# A nanobody against replication factor A protein 3

The target is replication factor A protein 3 from Polyporales, possibly a single domain of it: MSDITSPRVNSARLADHVGRHVRLAGKVLKVAGDAAIVEASDGGNVEVKILGSQAATIKDQYVEIVGQVTEPGVVKMLNCINLGDKLDMAIVDFVVEKWHSPQFSSMF

The starting binder is a nanobody of 116 residues: EVQLVESGGGLVQAGGSLRLSCAASGSVFSRNLMGWYRQAPGKQRVVVASISSSGTADYSNSVKGRFTISRDNAKNTVYLQMNSLKPEDTAVYYCWLYIRGSGFYWGQGTQVTVSS

Computed backbone of the complex, before any changes:
């Protein structure tokens, strides 16, 4: 139950994960039908593709999207974890970069 | 749900020391990273130090050799020992916590003021 199966990323790291599942925390800027725009922790915008009724699961201003990277800058949403109205993006981005650092990756 | 409560801030003369503490409530037993960031007036937030649940610490260049981060896993508490304080260290210091599988948490901050 405590396993982490998907790495956390920011917008700049999406290109390295095409075809893989990731966790993307960010600020919801817009939700429109089959897509959302999420500003990732590094400030980059990510297009999040949404199937049908899944749009209703995006409820908070800050979310973590669990999804598959289909191309650079685009994530197909599998799940949305609502994080509320406050999230410190500087800390999120720091943790994302530590996650991918060889020096600290084993602690995760 | 996890909550973070900072303490230990205050006013100190340059060259002095302070020790900040941050106690976490709730389930903090999985792999995690705790730390401190600070924000000076008119400046961006910057990470000061971090420490993993296994004890691996990292520091910003501006505080290396002067600050020491440590943790007591039995008490779910992280500490920041700040020595040789400079007026440039004046800021609000925020505790933060990342729990693998749960997410991010941060405190309300504690003021540190270093007078010349």
């Amino acid at each position: 139950m405590s396993d982490i199966t998907s790495p956390r990323v920011n917008s700049a790291r999406l290109a390295d994960h095409v075809g893989r599942h990731v966790r993307l925390a960010g600020k919801v800027l817009k939700v429109a039908g089959d897509a959302a725009i999420v500003e990732a922790s590094d400030g980059g915008n990510v297009e999040v593709k949404i199937l049908g009724s899944q749009a209703a699961t995006i409820k908070d201003q800050y979310v973590e999207i669990v999804g598959q990277v289909t191309e650079p800058g685009v994530v197909k949403m599998l799940n949305c974890i609502n994080l509320g109205d406050k999230l410190d993006m500087a800390i999120v981005d720091f943790v994302v970069e530590k996650w991918h650092s060889p020096q600290f990756s084993s602690m995760f | 749900e996890v909550q973070l409560v900072e303490s230990g801030g205050g006013l100190v003369q340059a060259g002095g020391s302070l020790r900040l503490s941050c106690a976490a409530s709730g389930s903090v037993f999985s792999r995690n990273l705790m730390g401190w960031y600070r924000q000076a007036p008119g400046k961006q937030r910057v990470v000061v130090a971090s420490i993993s649940s296994s004890g691996t610490a990292d520091y910003s260049n501006s505080v290396k050799g002067r600050f020491t981060i440590s943790r007591d896993n039995a008490k779910n508490t992280v500490y920041l020992q700040m020595n040789s304080l400079k007026p440039e260290d004046t800021a609000v210091y925020y505790c933060w916590l990342y729990i693998r599988g749960s997410g991010f948490y941060w405190g309300q901050g504690t003021q540190v003021t270093v007078s010349s």

The site centres on the target's C-terminal region: helix residues I91, F94, V95, K98 and W99, followed by M107 and the terminal F108. At its edge, target D88 forms a salt bridge with binder R45, while target K98 forms another with binder D58. Nothing here is measured, and every structure and binding outcome comes from computation.

Each design is made from the template, meaning the best design so far, and compared with it. Numbering is sequential along each chain and follows no antibody scheme.

## The CDR loops around target M107, F108 and R8

Binder T56 in CDR2 rests on target F104, and binder R100 in CDR3 lies against target F108, hydrogen bonding to its backbone. After T56Y and R100I, how well does the nanobody bind?

Probably better than before, so this becomes the template. Binder Y56 now meets target M107, and I100 stays against F108 without the hydrogen bond. Binder S54 gains a bond to the M107 backbone, though binder W96 and Y98 lose some packing. Greasier side chains plausibly suit this nonpolar patch, but the credit cannot be divided between the changes.

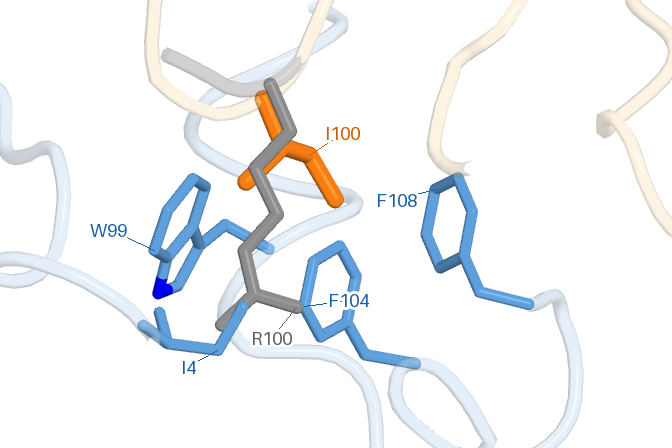
R100I, with the old side chain in gray, the new one in orange and target I4, W99, F104 and F108 in blue. Each close-up shows one of several predicted models, with close polar atoms joined by dashes; the text follows the consensus of the predictions, so the two can differ.

Binder S52 in CDR2 touches target M107 and hydrogen bonds to its backbone, while binder G103 in CDR3 only grazes target R8. How do S52T and G103Q together affect the predicted favourability of binding?

It goes down, and the template stays. The complex cannot be modelled with confidence, so there are no reliable contacts to show which change is responsible.

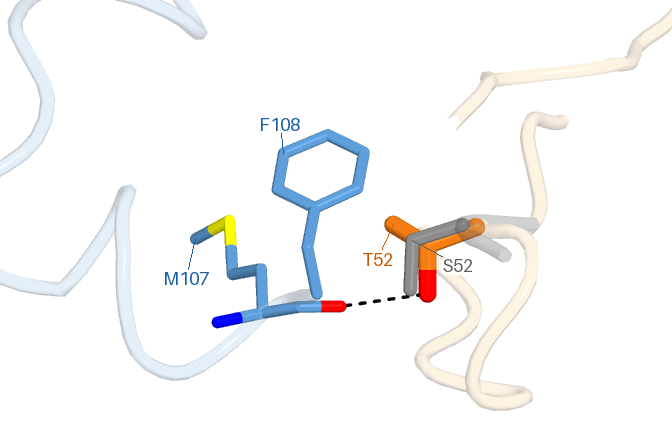
S52T beside target M107 and F108.

G103Q alone replaces the binder glycine that skims target R8. True or false: this design is predicted to outperform the template?

False, it is expected to underperform, again without a trustworthy pose. Glutamine is therefore enough to cause a setback in this template, perhaps because the loop as arranged here needs glycine's flexibility or small size.

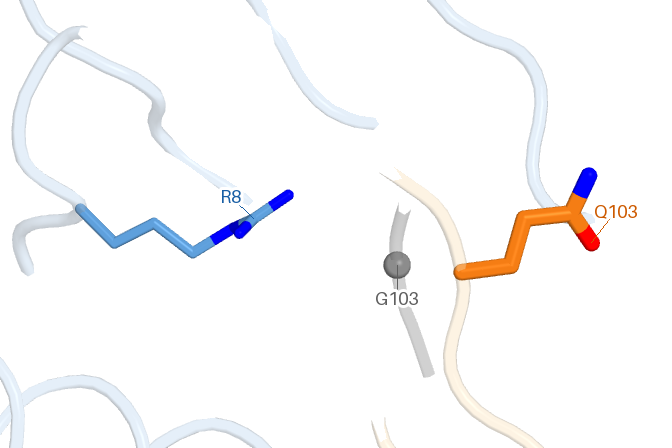
G103Q beside target R8.

S52R puts a long, charged side chain in place of the binder serine bonded to the target M107 backbone. Is this design predicted to be the better binder?

No, it is predicted to be far worse and is discarded. Its placement is uncertain, but arginine may simply be too large for a position so close to the target's main chain.

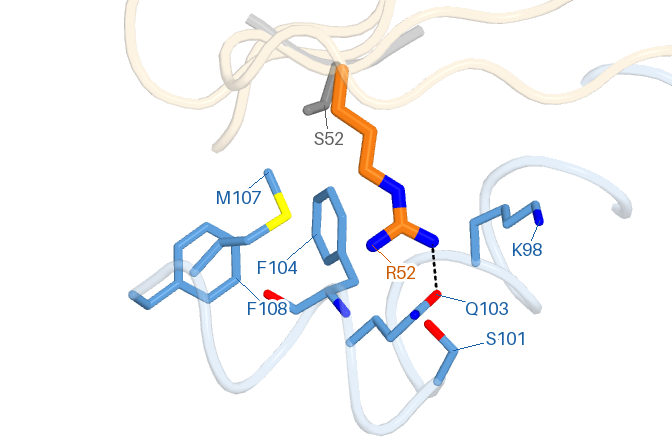
S52R among target K98, F104, M107 and F108.

Binder R31 in CDR1 leans on target F108, and R31G removes its side chain. What is the expected binding outcome?

Essentially unchanged binding, so the template keeps its arginine. Glycine hardly reaches F108, while binder S54 picks up a main-chain hydrogen bond with target M107. The arginine's contact seems to be worth little.

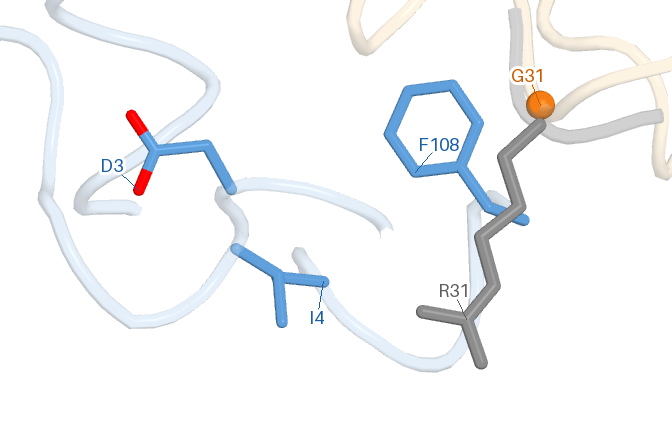
R31G near target D3, I4 and F108.

In binder CDR2, S52 bonds to target M107, S53 brushes M107 and F108, and Y56 lies on M107. After S52K, S53T and Y56F, how well does the nanobody bind?

Probably far less well, with no dependable pose, and none of the changes is kept. Lysine at 52 echoes the arginine result and is a reasonable suspect, though the other changes could contribute.

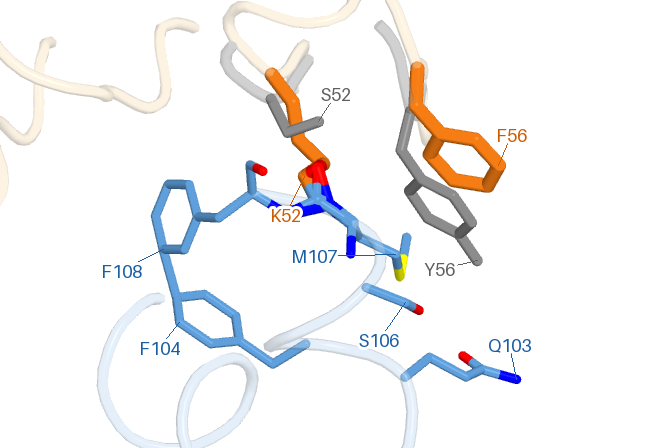
S52K and Y56F near target Q103, F104, S106, M107 and F108.

## The target's helical face and its borders

Binder L33 in CDR1 makes only light contact with target F94, V95, M107 and F108. In CDR3, binder Y98 hydrogen bonds to target R8 and touches V95 and W99, while binder F104 sits on target I91, V92 and V95. What do L33W, Y98L and F104W do to the predicted favourability of binding?

It goes up sharply, and all are carried into the new template. Binder W33 fits against target V95, K98, M107 and F108. Binder W104 covers target R8, L83, V92 and V95 and hydrogen bonds to E64. Binder L98 retains only packing on R8, whose hydrogen bond partner is now the backbone of binder I100.

The tryptophans probably fill space that smaller residues leave open, and the indole NH offers a donor that phenylalanine lacks. Leucine may make room for them, but this design cannot separate the contributions.

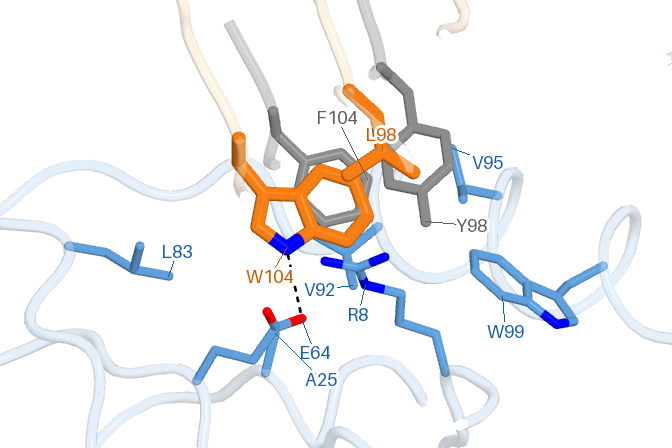
F104W and Y98L among target R8, E64, L83, V92, V95 and W99.

Binder S54 in CDR2 bonds to the target M107 backbone. Binder I100 touches target T5, W99 and F108 and bonds to R8 through its own backbone. True or false: S54G with I100L is predicted to outperform the template?

False, the two are expected to tie, and the template stands. Glycine gives up the M107 bond, while leucine keeps the R8 bond and the contacts with W99 and F108. Either aliphatic shape appears to serve at 100.

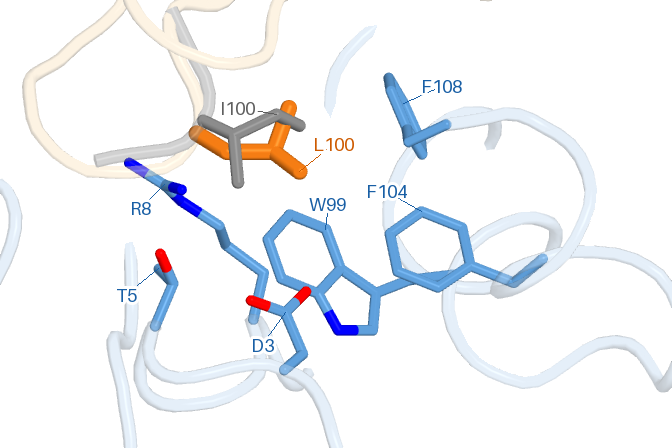
I100L near target T5, R8, W99 and F108.

## CDR2 beside target M107 and F94

Y56L swaps the binder ring lying on target M107 for an aliphatic side chain. Is this design predicted to be the better binder?

No, it is predicted to be worse, so tyrosine stays. Leucine still reaches M107, and binder S54 adds contact with target F108, so the contacts alone do not explain the loss. Methionine often pairs well with aromatic rings, which may be what leucine fails to reproduce.

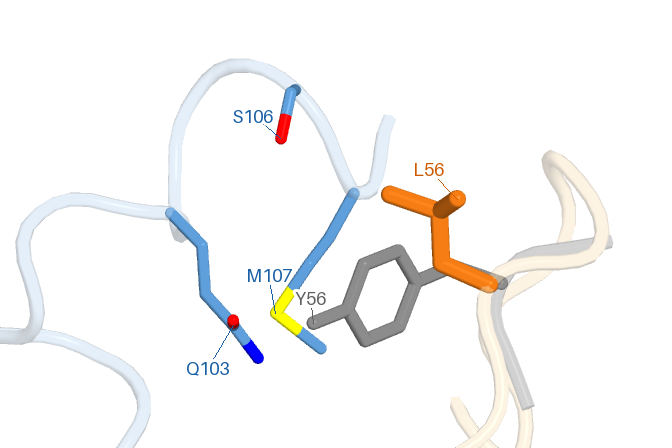
Y56L beside target Q103, S106 and M107.

Binder S52 now touches target M107 and F108 and still bonds to the M107 backbone. What binding outcome is expected from S52T on its own?

Improved binding, and threonine enters the template. It preserves the bond and both contacts, and binder S54 settles against F108. Threonine keeps a hydroxyl and adds only a methyl, probably tightening a space too small for arginine or lysine. Its earlier setback came alongside G103Q and in a different template.

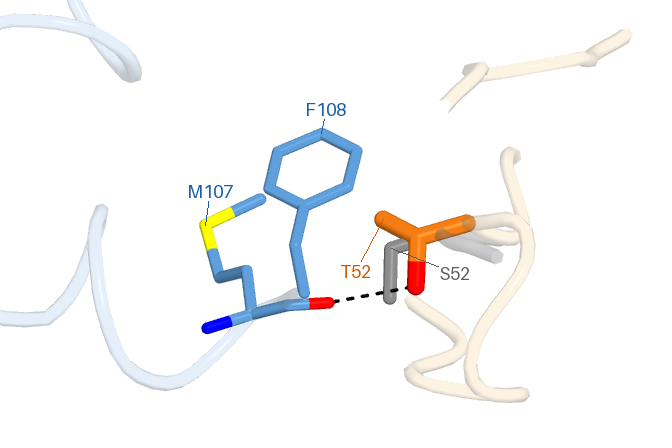
S52T beside target M107 and F108.

Binder S50 in CDR2 has just a glancing contact with target F94. After S50G, how well does the nanobody bind?

Probably less well, and serine is retained. Glycine makes no lasting contact with the target, although binder V47 gains one with target I91. So little contact is lost that the cause may lie within the nanobody, where glycine could loosen the strand leading into CDR2.

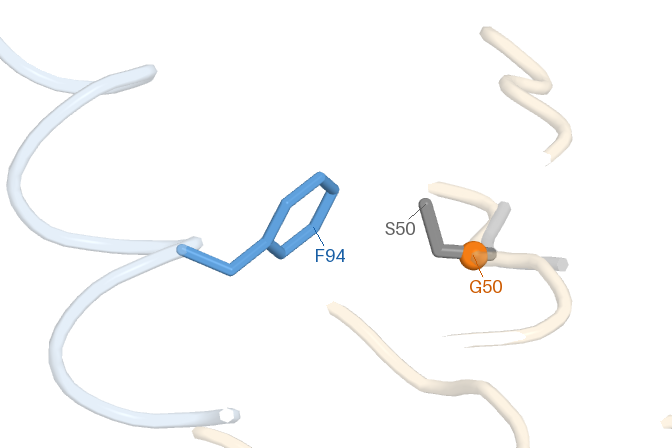
S50G near target F94.

## CDR3 and the rim of the site

Binder G103 still only grazes target R8, in a template that now carries W33, T52, L98 and W104. How does G103Q affect the predicted favourability of binding here?

It goes up, making this the template. Glutamine lies against target strand residues I81 and L83, and binder framework residue W106 gains packing and a hydrogen bond to the backbone of target K86. The same change is unfavourable in the earlier template, so the intervening changes presumably position CDR3 where the side chain has a surface to rest on.

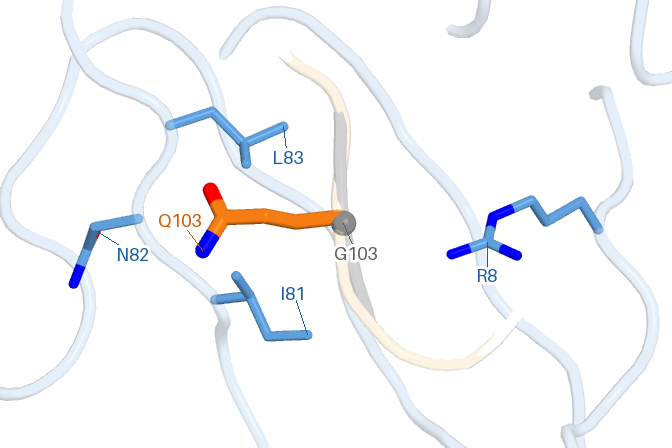
G103Q near target R8, I81, N82 and L83.

Binder F29 in CDR1 has no persistent contact with the target. True or false: F29S is predicted to outperform the template?

False, a tie is expected, and the change is not kept. Serine also stays clear of the target. Binder R31 loses its hold on target F108, again suggesting that this contact matters little.

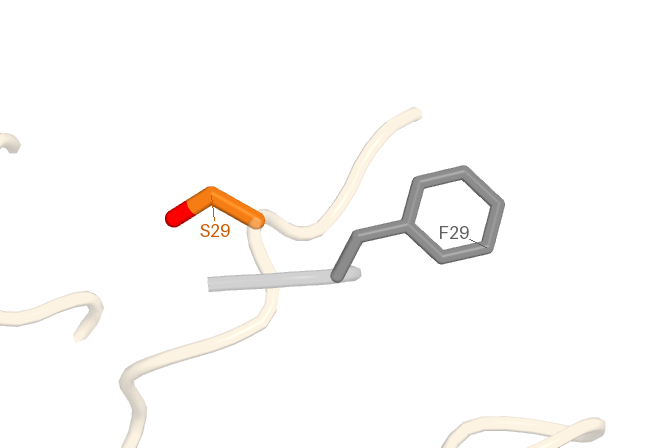
F29S, with no target residue close enough to be drawn.

## CDR1, CDR2 and CDR3 near the target's termini

S54G, this time alone, removes the binder side chain that bonds to the target M107 backbone and touches F108. Is this design predicted to be the better binder?

No, it is predicted to be comparable, so serine remains. Glycine just skims both residues, and the bond from binder Y37 to target D88 also disappears. Neither hydrogen bond seems essential, perhaps because water can satisfy these polar groups about as well.

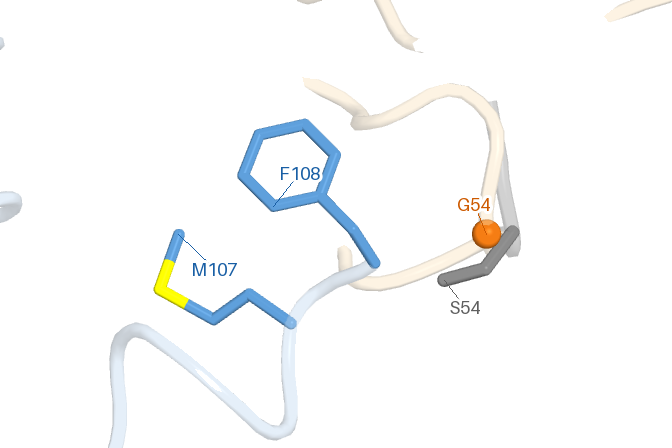
S54G beside target M107 and F108.

Binder W33 spans target V95, K98, M107 and F108, and W33L restores the starting leucine. What is the expected binding outcome?

Impaired binding, so tryptophan stays. Leucine keeps V95, K98 and F108 but loses M107. Binder S50 regains packing on target F94, and the Y37 bond to target D88 is lost. This reversal isolates a benefit of W33, whose broad ring probably bridges the helix and the target's tail better than leucine can.

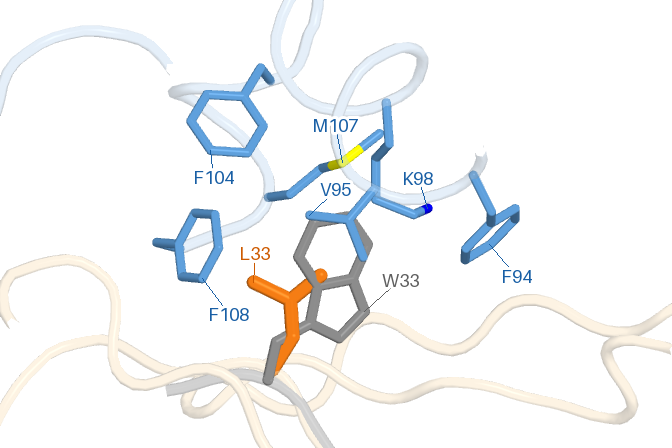
W33L among target F94, V95, K98, M107 and F108.

Binder G101 in CDR3 lightly touches target T5 and R23. After G101H, how well does the nanobody bind?

Probably about as well as before, and the template is unchanged. Histidine rests on T5, and its backbone bonds to R23. These peripheral contacts may only just repay the cost of holding the side chain in place.

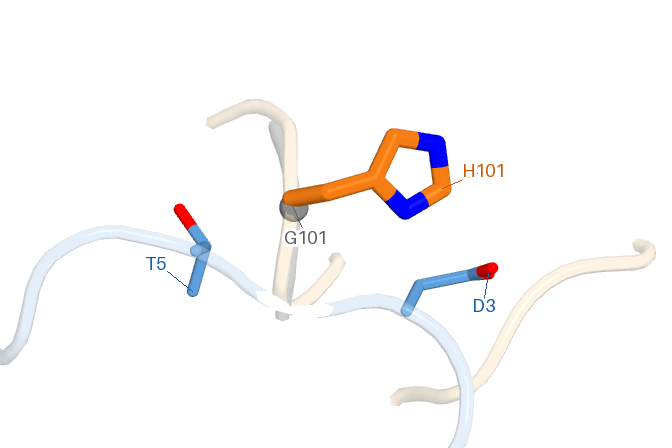
G101H near target D3 and T5.

R31V places a short, branched side chain where the binder's arginine lies on target F108. How is the predicted favourability of binding affected?

It goes down steeply, with no convincing pose, and valine is dropped. Since glycine is tolerated in an earlier template, losing arginine is an unlikely explanation. Branching next to the backbone may instead distort CDR1 or crowd the target.

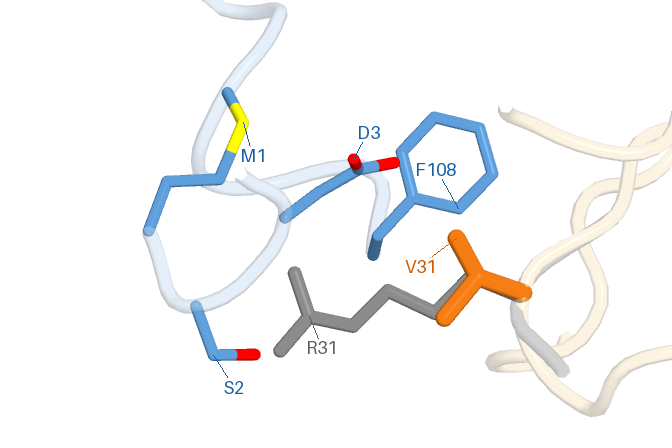
R31V, laid onto the earlier design's pose, near target M1, S2, D3 and F108.

R31P replaces that same binder arginine on target F108 with proline. True or false: this design is predicted to outperform the template?

True, it is expected to do better, and proline is kept. It retains F108 and also touches target M1 and I4, linking the two ends of the target chain. Given the glycine and valine results, nonpolar character alone is an unlikely cause. Proline's compact ring may hold CDR1 in a suitable shape.

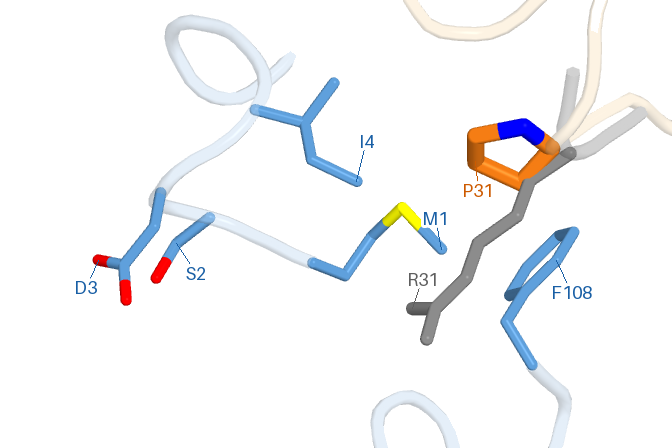
R31P near target M1, I4 and F108.

## What the target wants from a binder

The R31P design is the best overall, predicted to bind far better than the start and with a confidently modelled interface. It carries R31P, L33W, S52T, T56Y, Y98L, R100I, G103Q and F104W.

Its sequence is: EVQLVESGGGLVQAGGSLRLSCAASGSVFSPNWMGWYRQAPGKQRVVVASITSSGYADYSNSVKGRFTISRDNAKNTVYLQMNSLKPEDTAVYYCWLLIIGSQWYWGQGTQVTVSS

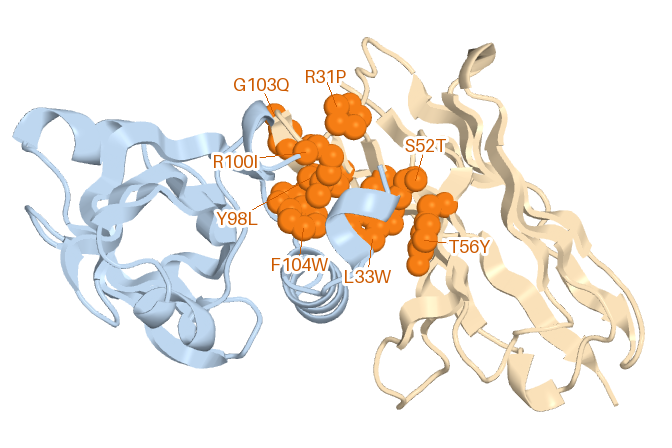
The whole final complex, with the target in pale blue, the binder in pale orange and side chains that differ from the start as orange spheres.

The predictions favor broad nonpolar coverage of the target's helix and tail. Binder position 33 prefers tryptophan across target V95, K98, M107 and F108. Binder W104 covers target L83, V92 and V95 and bonds to E64, with L98 against target R8, although those two changes are never tested separately. Binder W96, W106 and the salt bridges from R45 and D58 come from the starting design and remain untested.

Around target M107 and F108, the models favor a small hydroxyl side chain at binder 52, ideally threonine, and tyrosine over leucine at 56. They prefer proline at 31 and accept isoleucine or leucine at 100. Glutamine at 103 helps against target I81 and L83, but only in the later template, so a change's value depends on the rest of the binder.

The predictions argue against long, positively charged side chains at binder 52, valine at 31 and glycine at 50. The changes tried at 29, 54 and 101 make little difference, suggesting that close fit over the nonpolar centre matters more than extra contacts at the rim.